The target is arsenate reductase from Neisseriales.

Target sequence: MSETVLLYHNPNCSKSRAALEWLQQQPGVAVQTLDYRANPLSEADLRSLLQQLGSPDVRNIMRTGDAAYAELGLDKLELSQDELIAALHQHPVLLQRPIAVYRQRAAIGRPLENIIALFD

Starting minibinder: SMEEIMIRMLDREIRKVEKPIRMYEKLAKKFDEIEEENRSGEQQAKLDFYEMMLVELHTEKQKFRKMRRRAIERLEQQ

All structures and binding effects described here are computed predictions, and none has been measured.

## Variant 1: positions 35 and 58

Q: What follows from changing the binder's Glu35 to Trp, in the loop between its helices, and His58 to Thr, in the second helix?

A: A large predicted loss, so the starting sequence remains the working design. Trp35 rests against target Asp66 but gives up glutamate's salt bridge to target Arg63. The smaller Thr58 keeps histidine's contact with target Glu113 but no longer reaches target Ile116. Binder Thr59 also loses its hydrogen bond to target Gln25. Either substitution could be responsible.

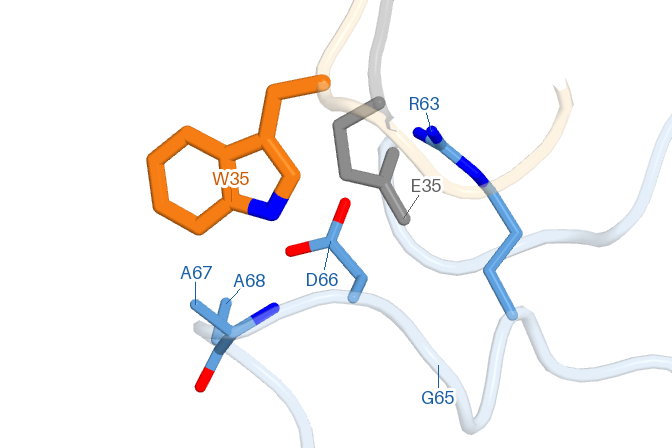
Glu35 to Trp near target Arg63 and Asp66, with the old side chain gray, the new one orange and target residues blue. These views use one predicted model apiece and draw its polar contacts as dashes; a bond that most other predictions lack is treated as absent in the text.

## Variant 2: positions 48 and 52

Q: How does the binder fare with Asp48 to Ser and Met52 to Arg, both in the second helix?

A: Computed binding goes down sharply, and the pair is dropped. Asp48 had a hydrogen bond to target Ser14 and a salt bridge to target Arg17, while Met52 lay against target Glu21. The variant cannot be placed reliably, so its contacts are unknown. Removing an acid and adding a base near Arg17 may be unfavorable.

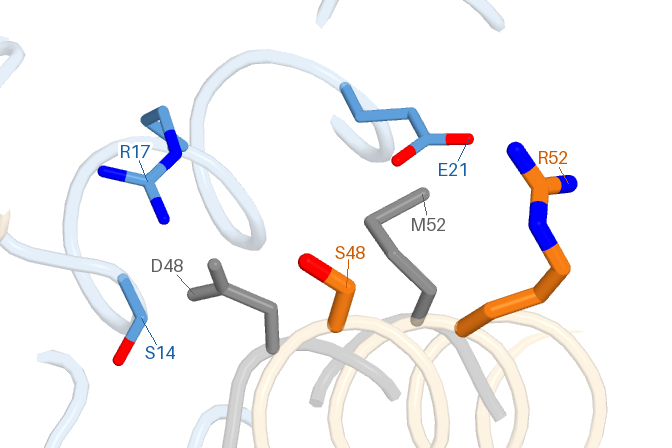
Asp48 to Ser and Met52 to Arg, with target Ser14, Arg17 and Glu21.

## Variant 3: positions 35 and 51

Q: What if two binder acids become hydrophobic, Glu35 to Leu and, in the second helix, Glu51 to Phe?

A: The variant underperforms badly in silico and is discarded. Phe51 keeps glutamate's packing against target Ser14 and Lys15 and adds target Ala18, but cannot form its salt bridge to Lys15. Leu35 finds no lasting partner in place of target Arg63. The lost charge pairs, or the ring's bulk, may outweigh the added packing.

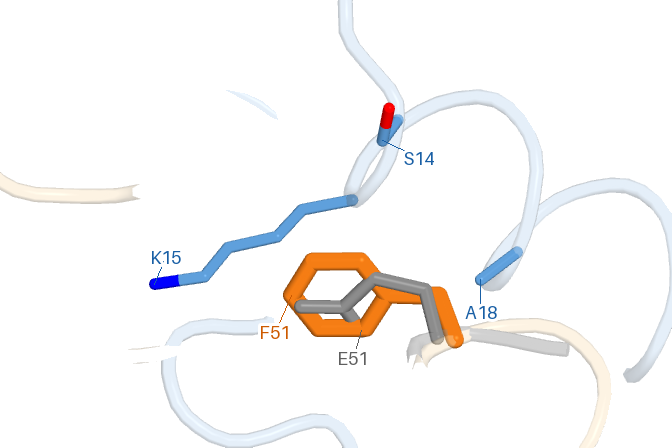
Glu51 to Phe beside target Ser14, Lys15 and Ala18.

## Variant 4: positions 44 and 47

Q: Early in the binder's second helix, what do Gln44 to Leu and Leu47 to Tyr do?

A: They are predicted to be damaging, and the working design stands. Tyr47 touches target Ser14, as leucine did, and also target Lys15, which binder Asp32 stops packing against. Leu44 cannot replace glutamine's hydrogen bond to Ser14 and makes no stable contact, a plausible cost.

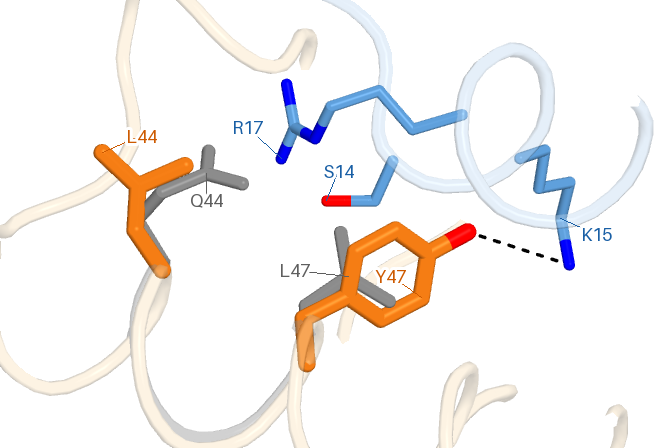
Leu47 to Tyr and Gln44 to Leu, with target Ser14, Lys15 and Arg17.

## Variant 5: positions 44 and 55

Q: And Gln44 to His with Val55 to Leu, midway along the same binder helix?

A: The pair brings a large predicted loss and is left behind. No dependable binding arrangement emerges. Val55 sat against target Ala18, Glu21 and Trp22, where a longer leucine might be crowded. Histidine might also miss the hydrogen bond that Gln44 made to target Ser14.

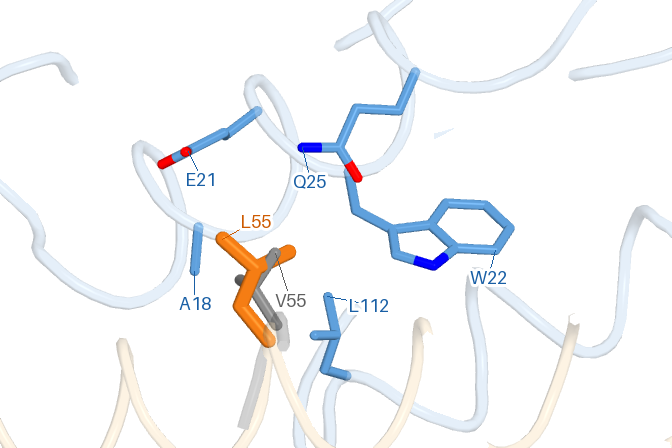
Val55 to Leu among target Ala18, Glu21, Trp22, Gln25 and Leu112.

## Variant 6: positions 51 and 61

Q: Where do Glu51 to Gln and Lys61 to Glu, both in the second helix, leave the binder?

A: Far below the working design in silico, so neither is kept. The modelled placement is too uncertain to show new contacts. Glu51 had paired with target Lys15, and Lys61 with target Glu113. Glutamine removes a charge from the first pair, and the reversal could turn the second into a repulsion.

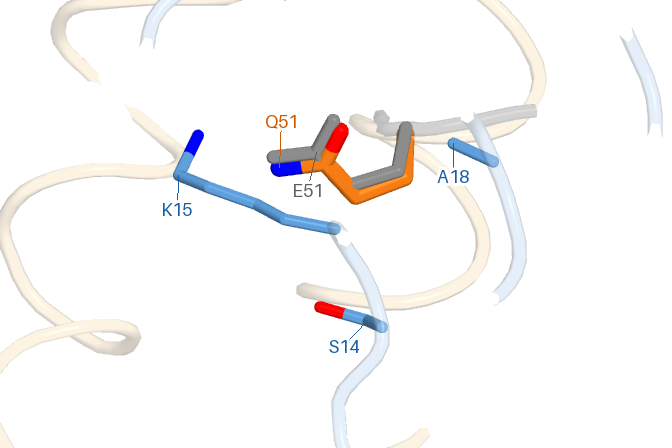
Glu51 to Gln near target Ser14, Lys15 and Ala18.

## Variant 7: positions 36 and 51

Q: What happens with Glu36 to Met in the binder's loop and Glu51 to Met in its second helix?

A: Computed binding goes up, and this becomes the working design. Met36 trades a salt bridge to target Arg97 for packing against target Asn12 and Cys13. Met51 gives up the bridge to target Lys15, still touches that residue and target Ser14, and reaches target Ala18. Binder Asp32 now pairs with Lys15, and binder Glu25 meets target Pro111, though binder Met52 leaves target Glu21.

Flexible, nonpolar methionines may fit these surfaces while Asp32 covers the charge. Their separate contributions are unknown.

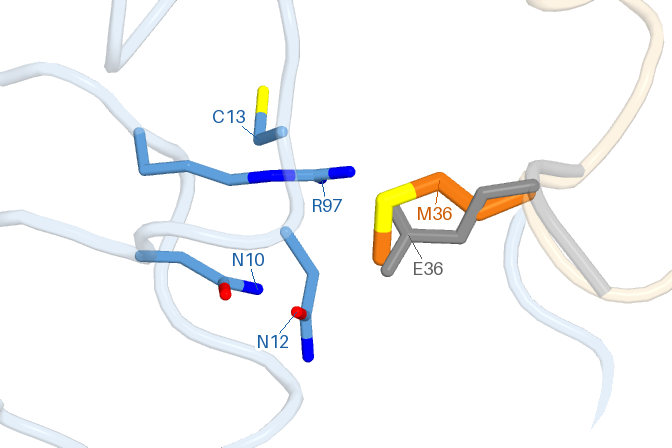
Glu36 to Met with target Asn10, Asn12, Cys13 and Arg97.

## Variant 8: positions 48 and 62

Q: Suppose the binder's second helix exchanges an acid and an amide, Asp48 to Asn and Gln62 to Glu?

A: This is predicted to be highly damaging and is not adopted. Asn48 hydrogen-bonds to target Ser14 and Arg17, but aspartate's salt bridge to Arg17 is gone. Glu62 still lies against target Ile116, yet brings negative charge close to target Asp120. With shapes so similar, charge is the likely explanation.

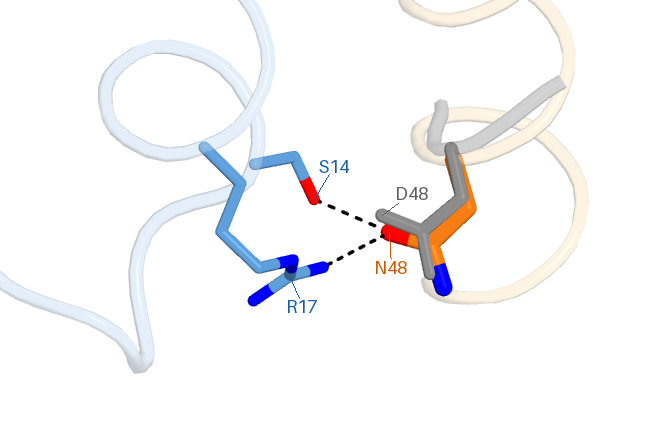
Asp48 to Asn beside target Ser14 and Arg17.

## Variant 9: positions 40 and 77

Q: What about Ser40 to Thr in the binder's loop and Gln77 to Ala near its C-terminus?

A: The pair is predicted to be tolerated, with essentially no change, and the working design stays. Neither position holds a persistent contact with the target before or after, which probably explains the indifference.

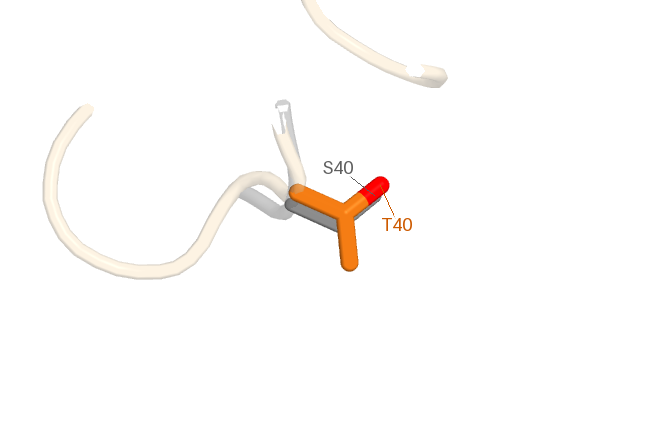
Ser40 to Thr, with no target residue near enough to draw.

## Variant 10: positions 31 and 47

Q: How do Phe31 to Leu in the binder's first helix and Leu47 to Met in its second compare?

A: The variant outperforms the working design in silico and replaces it. Position 47 shifts its packing from target Ser14 to target Lys15, whose long carbon chain can suit methionine. Position 31 has no regular target contact with either side chain. In the binder's loop, Glu35 gains contact with target Gly65, and Glu37 a salt bridge to target Arg63. Either substitution might help the loop settle.

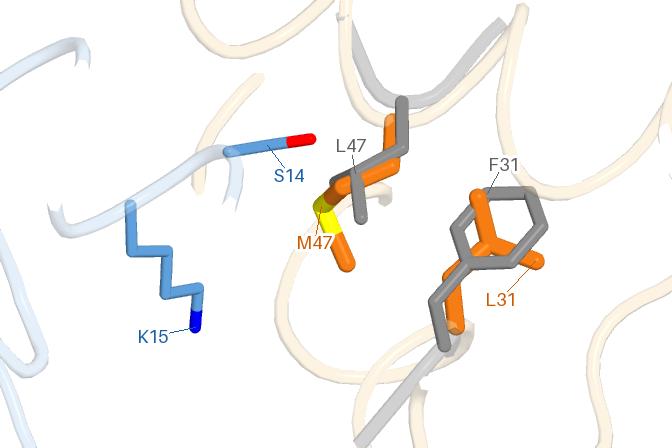
Leu47 to Met and Phe31 to Leu, with target Ser14 and Lys15.

## Variant 11: positions 28 and 62

Q: What comes of Ala28 to Lys in the binder's first helix with Gln62 to Asp in its second?

A: Computed binding falls steeply, and both are set aside. The variant has no trustworthy placement. Ala28 only grazed target Lys15, so a lysine here could add crowding and repulsion. Gln62 lay against target Ile116, and aspartate, like glutamate in variant 8, could repel nearby target Asp120.

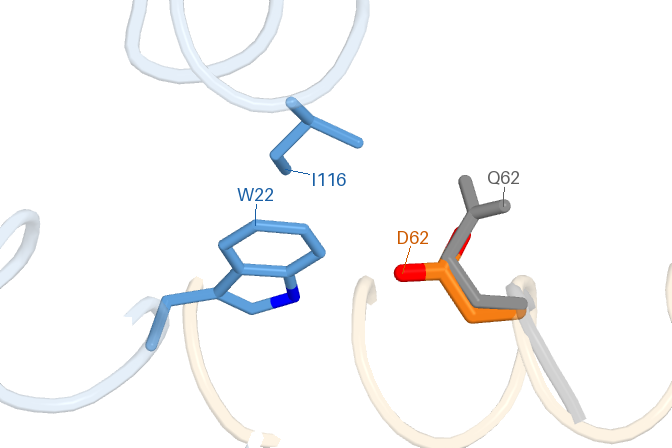
Gln62 to Asp, laid onto the earlier design's pose, with target Trp22 and Ile116.

## Variant 12: positions 25 and 35

Q: What is the effect of Glu25 to Arg in the binder's first helix and Glu35 to Ile in its loop?

A: A predicted loss, leaving the working design unchanged. Position 25 moves from touching target Pro111 to a salt bridge with target Glu113. Ile35 packs against target Arg63 and Asp66 but cannot pair with the arginine's charge. Binder Asp32 also loses its bridge to target Lys15. The new charge pair apparently fails to compensate.

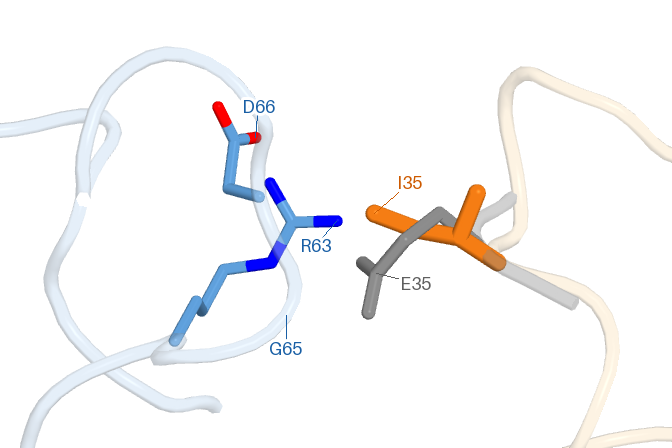
Glu35 to Ile near target Arg63, Gly65 and Asp66.

## Variant 13: positions 61 and 65

Q: How does the binder respond to Lys61 to His and Arg65 to His, later in the second helix?

A: Computed binding holds about level, and neither is carried forward. Lys61 by now only brushes target Glu113, while Arg65 forms a salt bridge with target Asp120. Neither histidine keeps a contact. Binder Gln62 leaves target Ile116 and hydrogen-bonds to target Gln26. The Asp120 bridge seems dispensable here, perhaps offset by that new bond.

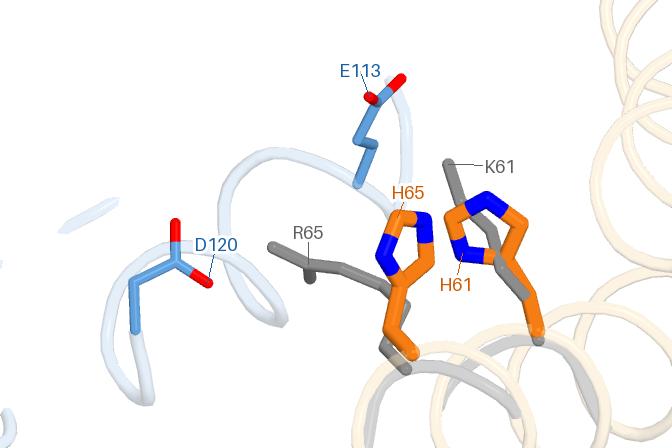
Arg65 to His and Lys61 to His, with target Glu113 and Asp120.

## Variant 14: positions 51 and 65

Q: What if the same binder helix takes Met51 to His and Arg65 to Pro?

A: The predicted loss is large, and the pair is rejected. No reliable complex is modelled. A rigid, polar histidine may fit poorly where Met51 lay against target Ser14, Lys15 and Ala18. Proline cannot bridge to target Asp120 and, lacking a backbone amide hydrogen, may also distort the helix.

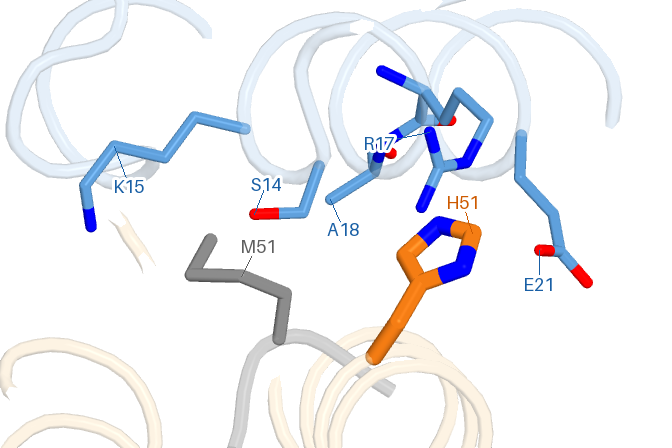
Met51 to His among target Ser14, Lys15, Arg17, Ala18 and Glu21.

## Variant 15: positions 35 and 59

Q: How does the binder's Glu35 to Trp fare alongside Thr59 to Ser in the second helix?

A: It underperforms by a wide margin in silico and is dropped. Ser59 preserves threonine's hydrogen bond to target Gln25. Trp35 only skims target Gly65, and both it and binder Glu37 are left without salt bridges to target Arg63. Suspicion falls on the loop, although threonine's methyl group could matter too.

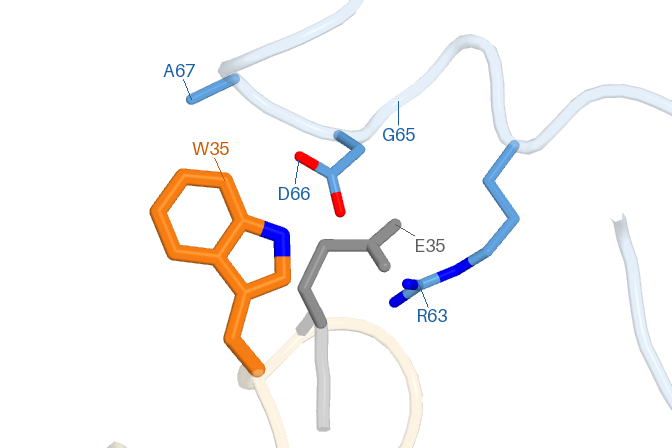
Glu35 to Trp with target Arg63, Gly65, Asp66 and Ala67.

## Variant 16: positions 47 and 51

Q: What happens when two binder positions revert, Met47 to Leu and Met51 to Glu?

A: Computed binding goes down, so the methionines stay. Leu47 returns from target Lys15 to target Ser14. Glu51 regains its salt bridge to Lys15 but loses target Ala18. Binder Asp32 no longer bridges to Lys15, and binder Met36 loses target Cys13. This suggests that Lys15 is better served by methionine packing, with Asp32 supplying the charge.

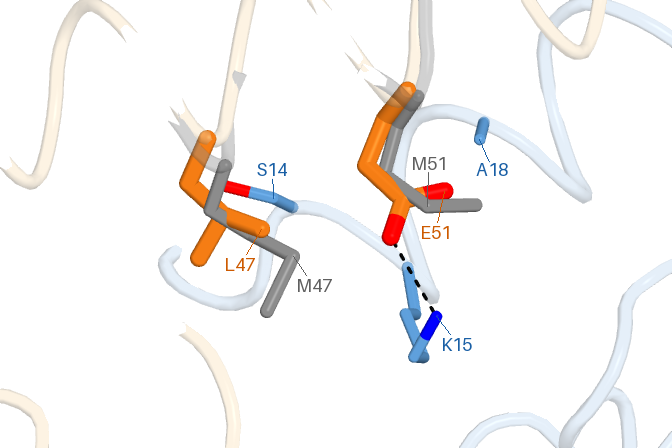
Met51 to Glu and Met47 to Leu, with target Ser14, Lys15 and Ala18.

## Variant 17: positions 37 and 48

Q: What results from Glu37 to Asn in the binder's loop and Asp48 to Val in its second helix?

A: The pair is predicted to be severely damaging and is not retained. Neither new residue engages the target consistently. Position 48 loses its bonds to target Ser14 and Arg17, and position 37 its bridge to target Arg63, as does binder Glu35. Leaving both arginines without these acidic partners is a likely cause.

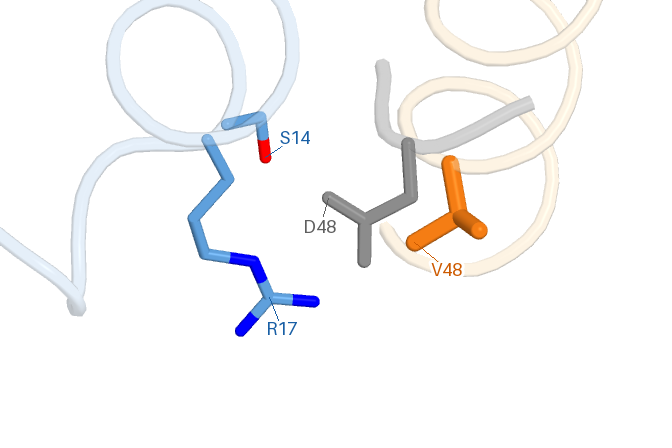
Asp48 to Val beside target Ser14 and Arg17.

## Variant 18: positions 55 and 65

Q: What do Val55 to Ala and Arg65 to Lys do in the binder's second helix?

A: They give a predicted loss, and the working design is unchanged. Ala55 still touches target Ala18 and Glu21 but falls short of target Trp22. Lys65 makes only glancing contact with target Asp120. Since variant 13 tolerates losing that salt bridge, the reduced packing at position 55 is the likelier cause.

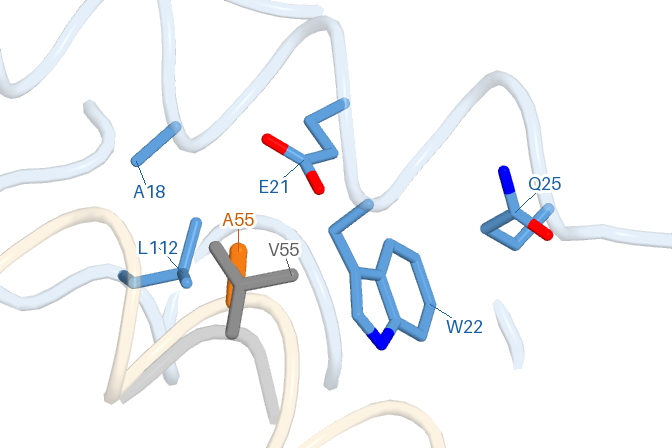
Val55 to Ala among target Ala18, Glu21, Trp22, Gln25 and Leu112.

## The resulting design

The best design is variant 10, carrying Phe31 to Leu, Glu36 to Met, Leu47 to Met and Glu51 to Met. It shows a large predicted gain over the start, and its interface is modelled with confidence.

Final sequence: SMEEIMIRMLDREIRKVEKPIRMYEKLAKKLDEIEMENRSGEQQAKMDFYMMMLVELHTEKQKFRKMRRRAIERLEQQ

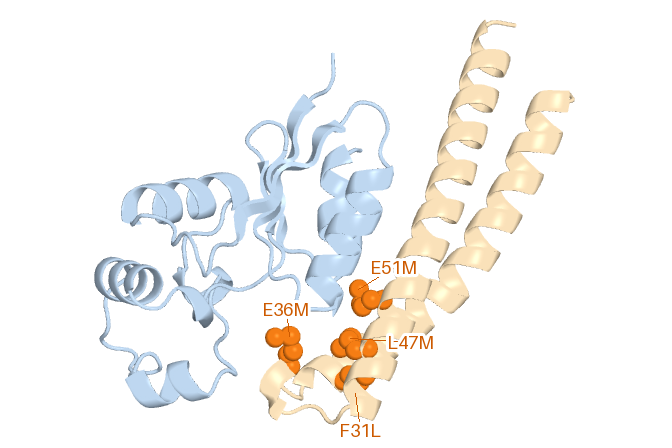
The final complex, with the target pale blue, the binder pale orange and side chains that differ from the start as orange spheres.

## What the target wants

Substitutions were always tested in pairs, so preferences at single positions are inferences.

The predictions favor flexible, nonpolar packing: binder Met36 against target Asn12 and Cys13, Met47 against target Lys15, and Met51 against target Ser14, Lys15 and Ala18. Binder Val55 seems suitably sized for target Ala18, Glu21 and Trp22, as variants with leucine or alanine both underperform in silico.

They also favor acids facing the target's positive charges: binder Asp48 at target Arg17, Glu35 and Glu37 at target Arg63, and Asp32 at target Lys15 and Arg110. Every variant replacing Asp48 or Glu35 shows a predicted loss. Binder Gln44 and Thr59 add hydrogen bonds to target Ser14 and Gln25, respectively, while binder His58 and Gln62 cover target Ile116.

In the binder, the predictions argue against acids at 61 or 62, near target Glu113 and Asp120, against rings at 47 or 51, and against proline at 65. They leave room for modest changes at 40 and 77, and for histidines at 61 and 65.